Biochemist: The target is the archaeal Holliday junction resolvase Hjc: MATNRKIGNSFETEFCELLFQHGFWCHNMAQNAAGQPADVIAVKGKTAYLIDCKVCSNNRFPLSRVEENQHFAMETWKACGNGEGWFALKVEDEIIMIPHFSMVALSYEKSALNLTDIREYGTPLERWLKKC

The starting binder is a nanobody: EVQLVESGGGVVQPGGSLRLSCVASRIIATNGMFAWYRQTPGNQRDWLATINYWMQDLYADSVKGRFTVSRDNAKNTVYLQMNSLRPEDTALYYCRDQYFDYWGQGTLVTVSS

Here is the predicted structure of the unmutated complex.
């Protein structure tokens, strides 16, 4: 029996299923109250990952879609001794991982990432998973 | 107030290398995101590279593979190693604290035969 919160495949659900297939423990926080700082906590081995999922319409990601609470949460995550926060971007048929550092640095230089930027500054999920 | 002072510019032949330095007058430790830019006459400043406190770096496509940014937190210094220089790299090079928006006065790099 599906609830309203699970009607259809959300990107966050798809992403968590992919990570689970690659040996991660994952929790999809996107099913919680609004205003949460990220969509997914994922763990593999001794490493935890804080990940926000974004669907990119029109092969474009406006950098304003990285919200202030997400910046704060990912900076705090890193300051507490964890690695980067990550953004999982669904663009066309790809999932591309961009670290929070790159989003911040690029936000001083451009208002949005086009597809070339996303591929240049990001890492395809398949390659990202091999580093985990 | 933080002052940023660039140095290391000069004249070099094509294919040569230079290392630029940017010294900050005091520590802007954990929030420091430092970047290098360059400017030719009549044009806007072009972003080249950024480095953060944890030594993560990001590069503009035009310089990726040729330029390397680094930093020494103990010396409050950011570096730009420029290899395989081309005449189009001739510019005034600036250091910037991206978070606080402080700029240096620049150091001139001239690449000519």
């Amino acid at each position: 029996m599906a609830t309203n919160r699970k009607i259809g495949n959300s990107f966050e659900t798809e992403f968590c299923e992919l990570l689970f297939q690659h040996g991660f423990w994952c929790h999809n926080m996107a099913q919680n109250a609004a205003g949460q700082p990220a969509d997914v906590i994922a763990v593999k081995g001794k490493t935890a990952y804080l990940i926000d999922c974004k669907v990119c319409s029109n092969n474009r990601f406006p950098l304003s879609r990285v919200e202030e609470n997400q910046h704060f949460a990912m900076e705090t995550w890193k300051a507490c001794g964890n690695g980067e926060g990550w953004f999982a971007l669904k663009v066309e048929d790809e999932i591309i991982m961009i670290p929070h550092f790159s989003m911040v640095a690029l936000s001083y230089e451009k208002s949005a990432l086009n597809l070339t930027d996303i591929r240049e500054y990001g890492t395809p999920l398949e390659r990202w998973l091999k580093k985990c | 107030e933080v002052q940023l002072v660039e140095s290391g510019g000069g004249v070099v032949q094509p294919g040569g290398s230079l290392r630029l330095s940017c010294v900050a007058s005091r520590i802007i430790a954990t929030n420091g995101m430092f970047a290098w830019y360059r400017q030719t006459p009549g044009n806007q400043r072009d972003w080249l590279a950024t480095i953060n406190y944890w030594m993560q770096d990001l590069y503009a496509d035009s310089v990726k593979g040729r330029f390397t940014v680094s930093r020494d937190n103990a010396k409050n210094t950011v570096y730009l190693q420029m290899n395989s220089l081309r005449p189009e790299d001739t510019a005034l090079y600036y250091c910037r604290d991206q978070y606080f928006d402080y700029w240096g006065q620049g150091t001139l790099v001239t690449v000519s035969s």

Where do they meet?

Structural biologist: All structures and outcomes here are computed, not measured. Numbering runs sequentially along each chain, without an antibody scheme. The site is mostly helical. Binder M33, W47, T50 and L58 cover a hydrophobic patch formed by target F101, V104, A105 and L106. Around it, CDR2 reaches target K78, E84 and Y121, while CDR3 meets target Y108 and E109.

Biochemist: Might the M33F/W54S/Q56N variant be expected to bind more poorly?

Structural biologist: Yes, poorer binding is expected than for the start. Originally, M33 in CDR1 rests on target F101, V104 and A105. In CDR2, W54 lies against target K78, and Q56 hydrogen-bonds to target K78 and E84. The variant has no reliable placement, so its contacts are unknown, and no single change can be blamed.

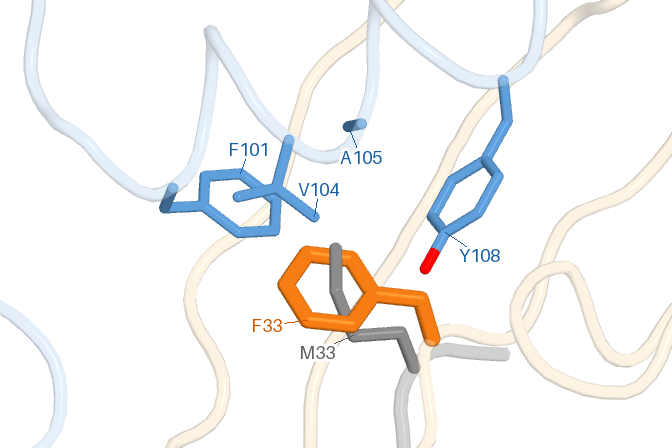
M33F beside target F101, V104, A105 and Y108, with the old side chain gray, the new one orange and target residues blue. Dashes in these pictures mark polar contacts in a single prediction; only those that persist from model to model count as bonds in the text.

Biochemist: Can you tell me whether T50G/D57E/Y59L damages the interface?

Structural biologist: Yes, predicted binding suffers. In the starting CDR2, T50 packs against target F101 and A105, D57 grazes that same phenylalanine, and the Y59 backbone hydrogen-bonds to target Y121. Glycine could remove packing and loosen the strand, but no dependable pose emerges and the changes cannot be separated.

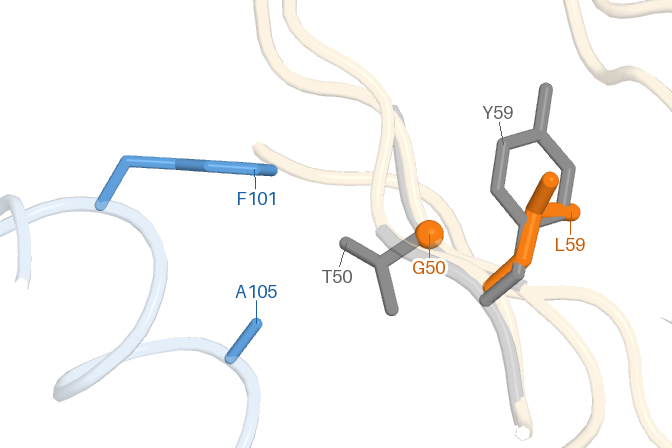
T50G and Y59L, overlaid on the earlier pose, with target F101 and A105.

Biochemist: Does Y59R undermine what the running best already does well?

Structural biologist: Yes, it is predicted to undermine it, leaving the binding mode uncertain. Binder Y59 bonds to target Y121 through its backbone, which arginine also has, so that contact doesn't explain the loss. Perhaps the ring helps hold CDR2 in shape.

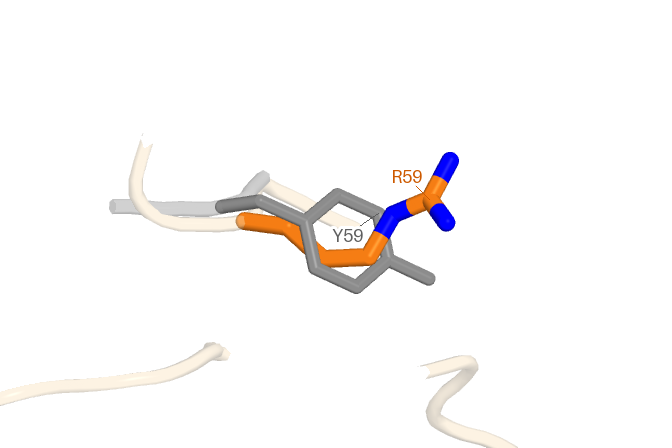
Y59R, with no target residue near enough to draw.

Biochemist: Might D57S be expected to bind more poorly?

Structural biologist: No; predicted binding is similar. Both aspartate and serine at this CDR2 position only brush target F101, suggesting that the charge matters little. The start remains the running best.

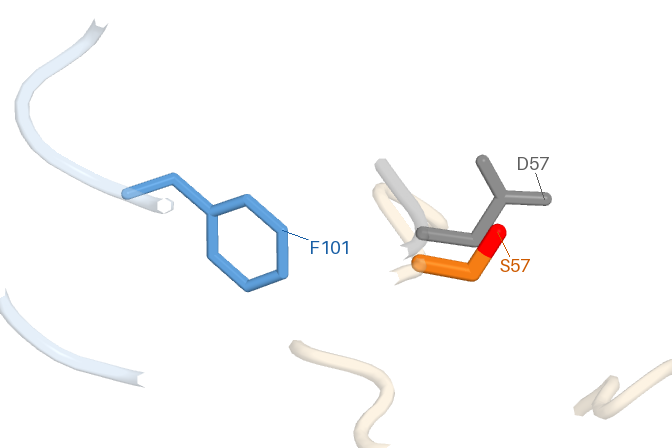
D57S beside target F101.

Biochemist: Could you say whether M33W/L58F/Q98L damages the interface?

Structural biologist: Yes, binding is expected to suffer. Binder M33 sits on the hydrophobic patch, and L58 fits among target F101, S102, L106 and Y121. In CDR3, Q98 contacts target Y108 and hydrogen-bonds to target E109. Larger rings may crowd the patch, and leucine lacks a polar side chain, but without a credible pose these remain guesses.

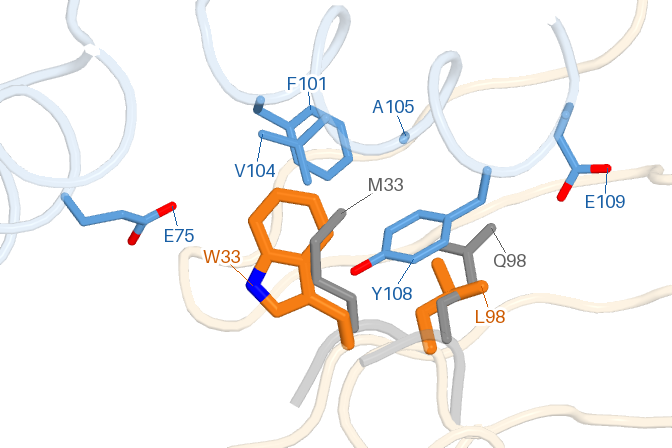
M33W and Q98L, overlaid on the earlier pose, with target E75, F101, V104, A105, Y108 and E109.

Biochemist: Does Q56A undermine the running best?

Structural biologist: Yes, by prediction it does. Binder Q56 offers hydrogen bonds to target K78 and E84 while leaning on target F101. Alanine has neither the amide nor the reach, which may be why the variant finds no clear placement.

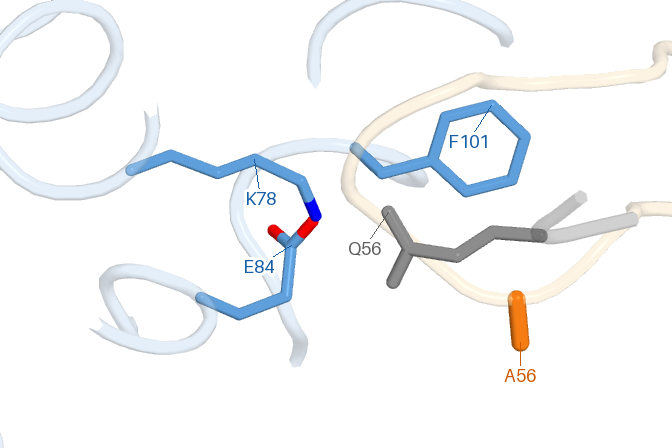
Q56A, overlaid on the earlier pose, with target K78, E84 and F101.

Biochemist: Might W54S alone bind more poorly?

Structural biologist: Yes, poorer binding is expected, and the pose becomes uncertain. Binder W54 lies against target K78, and a broad aromatic ring suits lysine's long hydrocarbon stem. Serine probably cannot replace that surface.

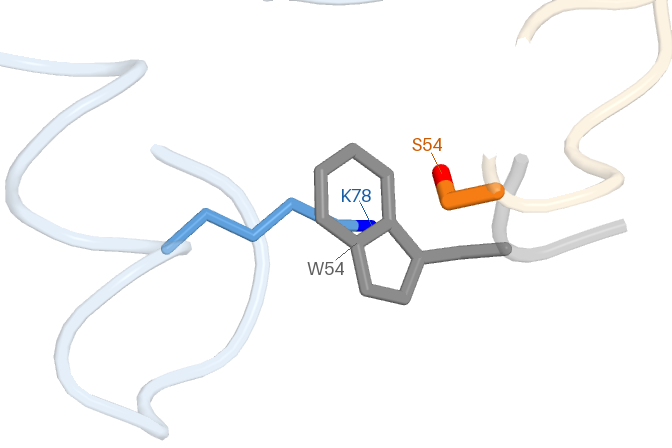
W54S beside target K78.

Biochemist: Can you tell me whether L58P damages the interface?

Structural biologist: Yes, modelled binding suffers, with no trustworthy pose. Proline would give up much of the binder leucine's reach toward target F101, S102, L106 and Y121. It also removes a backbone NH and may distort CDR2.

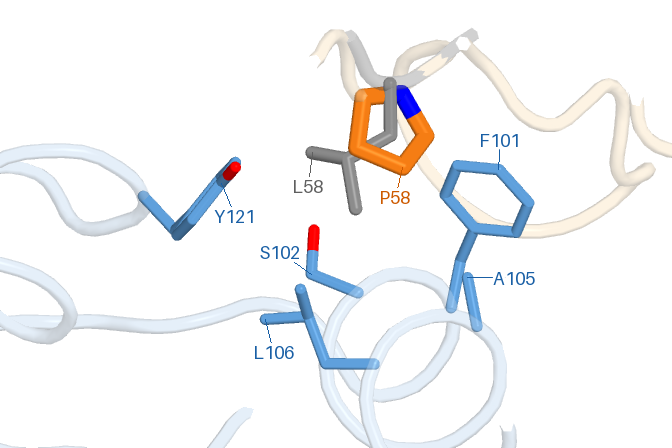
L58P, overlaid on the earlier pose, with target F101, S102, A105, L106 and Y121.

Biochemist: Does Y99W undermine what the binder does well?

Structural biologist: Yes, that is the prediction. Y99 in CDR3 only skims target Y108, so the old contact explains little, and the variant cannot be placed reliably. The wider, rigid ring may fit this edge poorly.

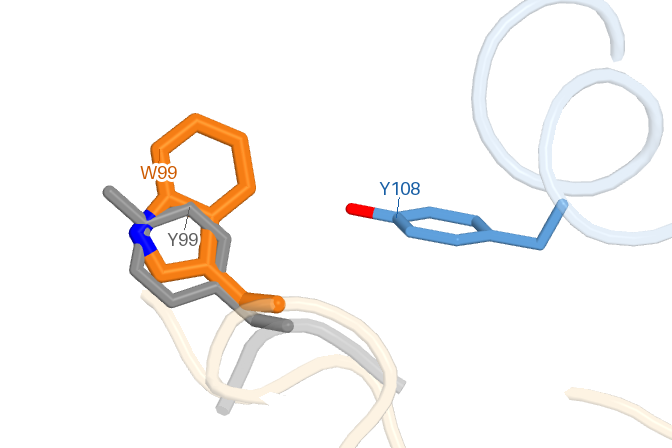
Y99W beside target Y108.

Biochemist: Might R96S be expected to bind more poorly?

Structural biologist: Yes, weaker binding is predicted. R96 in CDR3 forms a salt bridge with target E109, which serine cannot make. With no settled pose, I can't tell whether that pairing matters or whether arginine mainly supports the loop.

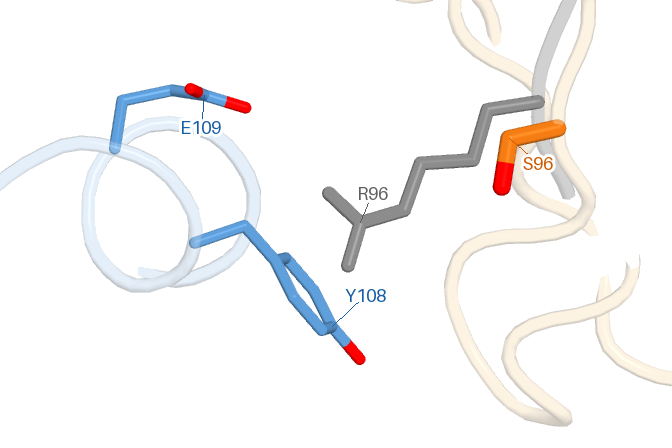
R96S beside target Y108 and E109.

Biochemist: Could you say whether Y99R damages the interface?

Structural biologist: No, it is predicted to benefit binding. Binder position 99 trades a glancing contact with target Y108 for a salt bridge with target E75. Since tryptophan fares worse, flexible reach and positive charge seem more useful here than aromatic bulk. This variant becomes the running best.

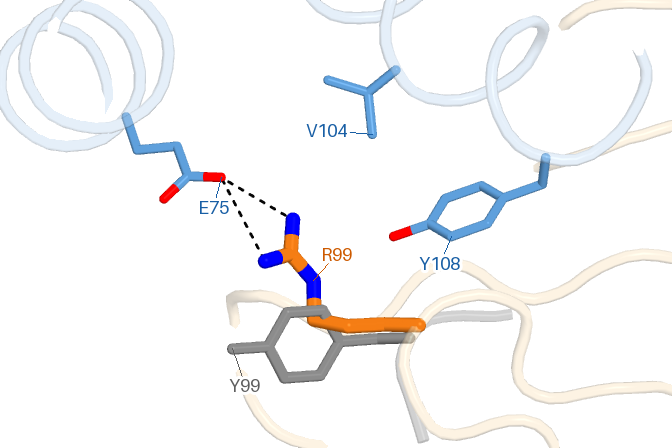
Y99R with target E75, V104 and Y108.

Biochemist: Does adding D101G undermine that design?

Structural biologist: No, it is predicted to build on it. Neither aspartate nor glycine at binder position 101, in CDR3, touches the target consistently, and binder R96 loses its salt bridge to target E109. The contacts therefore don't explain the gain. Removing a negative charge near an acidic surface, or freeing the loop, might help. The running best now carries Y99R/D101G.

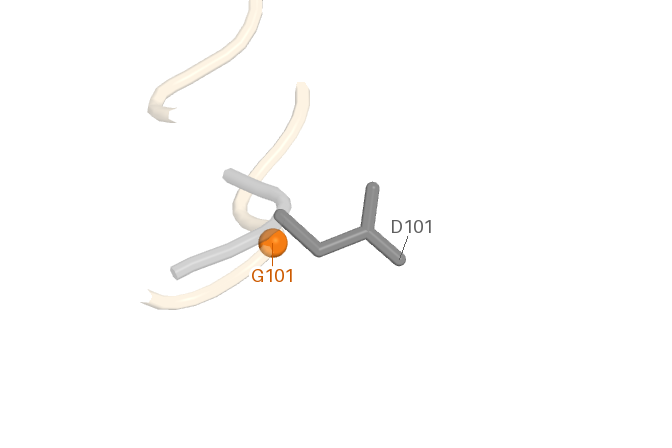
D101G, with no target residue near enough to draw.

Biochemist: Might N52D/Y59E/R96Y bind more poorly?

Structural biologist: Yes, far poorer binding is expected. In the running best, binder N52 rests on target F101, binder Y59 keeps its backbone bond to target Y121, and binder R96 just grazes target Y108. The variant has no convincing pose. Replacing either Y59 or R96 alone is also unfavorable, which makes those positions suspects, but nothing isolates the cause.

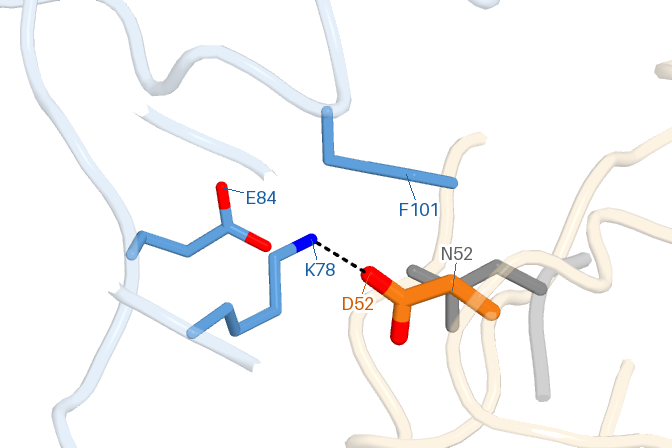
N52D with target K78, E84 and F101.

Biochemist: Can you tell me whether I28G/N52D/Q56N damages the interface?

Structural biologist: No, predicted binding benefits. Binder D52 stays against target F101 and gains a salt bridge with target K78, although it lies near the like-charged target E84. Binder N56 preserves glutamine's hydrogen bond to target E84 and its packing against target F101. Position 28 in CDR1 makes no lasting contact either way. The new salt bridge is a plausible contributor, but N52D is never tested alone and also occurs in the preceding, far poorer variant. All three changes join the running best.

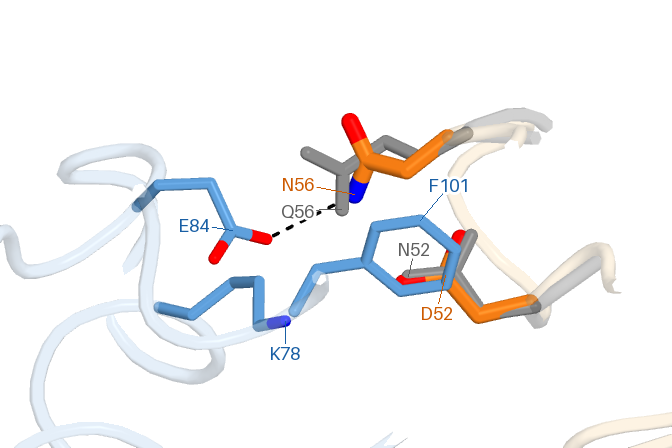
Q56N and N52D with target K78, E84 and F101.

Biochemist: Does D52E undermine what the running best does well?

Structural biologist: Yes, it is predicted to undermine it severely, leaving no reliable pose. Binder D52 pairs with target K78 while sitting against target F101 and near target E84. Glutamate keeps the charge but adds a methylene, which may misalign the pairing or push the two acids together.

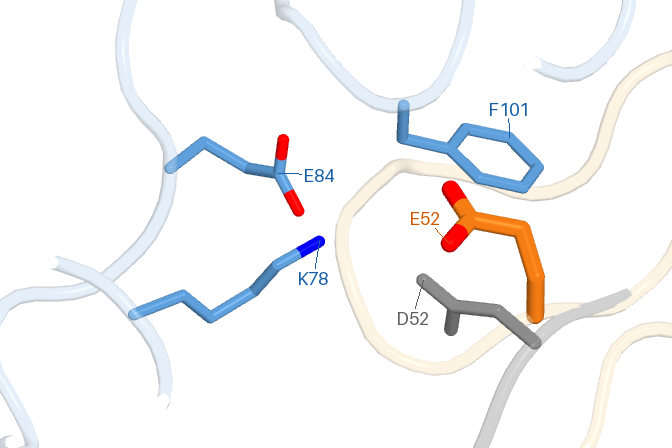
D52E, overlaid on the earlier pose, with target K78, E84 and F101.

Biochemist: Which design is best overall?

Structural biologist: The one carrying I28G/N52D/Q56N/Y99R/D101G, with a confidently modelled interface and far better predicted binding than the start: EVQLVESGGGVVQPGGSLRLSCVASRIGATNGMFAWYRQTPGNQRDWLATIDYWMNDLYADSVKGRFTVSRDNAKNTVYLQMNSLRPEDTALYYCRDQRFGYWGQGTLVTVSS

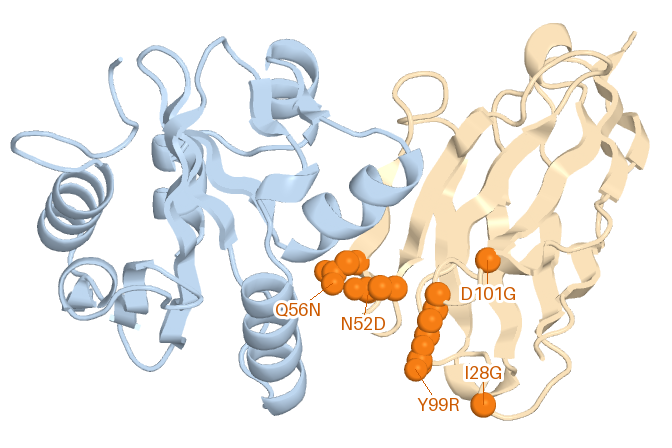
The final complex, with the target pale blue, the binder pale orange and side chains that differ from the start as orange spheres.

Biochemist: So what does this target want from a binder?

Structural biologist: The predictions favor close packing over target F101, V104, A105 and L106, supplied by the moderately sized binder M33, T50 and L58 alongside framework W47. Beside target K78 and E84, they favor a short acid at binder 52, a large aromatic at 54 and an amide at 56. At the rim, binder Y37 hydrogen-bonds to target E109, the binder Y59 backbone bonds to target Y121, and binder K64 pairs with target E120.

In CDR3, Q98 ends up against target Y108 with a backbone hydrogen bond, and the predictions favor arginine at binder 96 and 99 and glycine at 101. Neither arginine's salt bridge appears among the final contacts, so their value may lie partly in overall charge or loop shape.

In the binder, they argue against lengthening the acid at 52, trimming 54, 56 or 96 to a tiny side chain, putting proline at 58 or tryptophan at 99, and replacing Y59. Larger rings at 33 and 58 and glycine at 50 also look risky, though that evidence comes only from combined changes.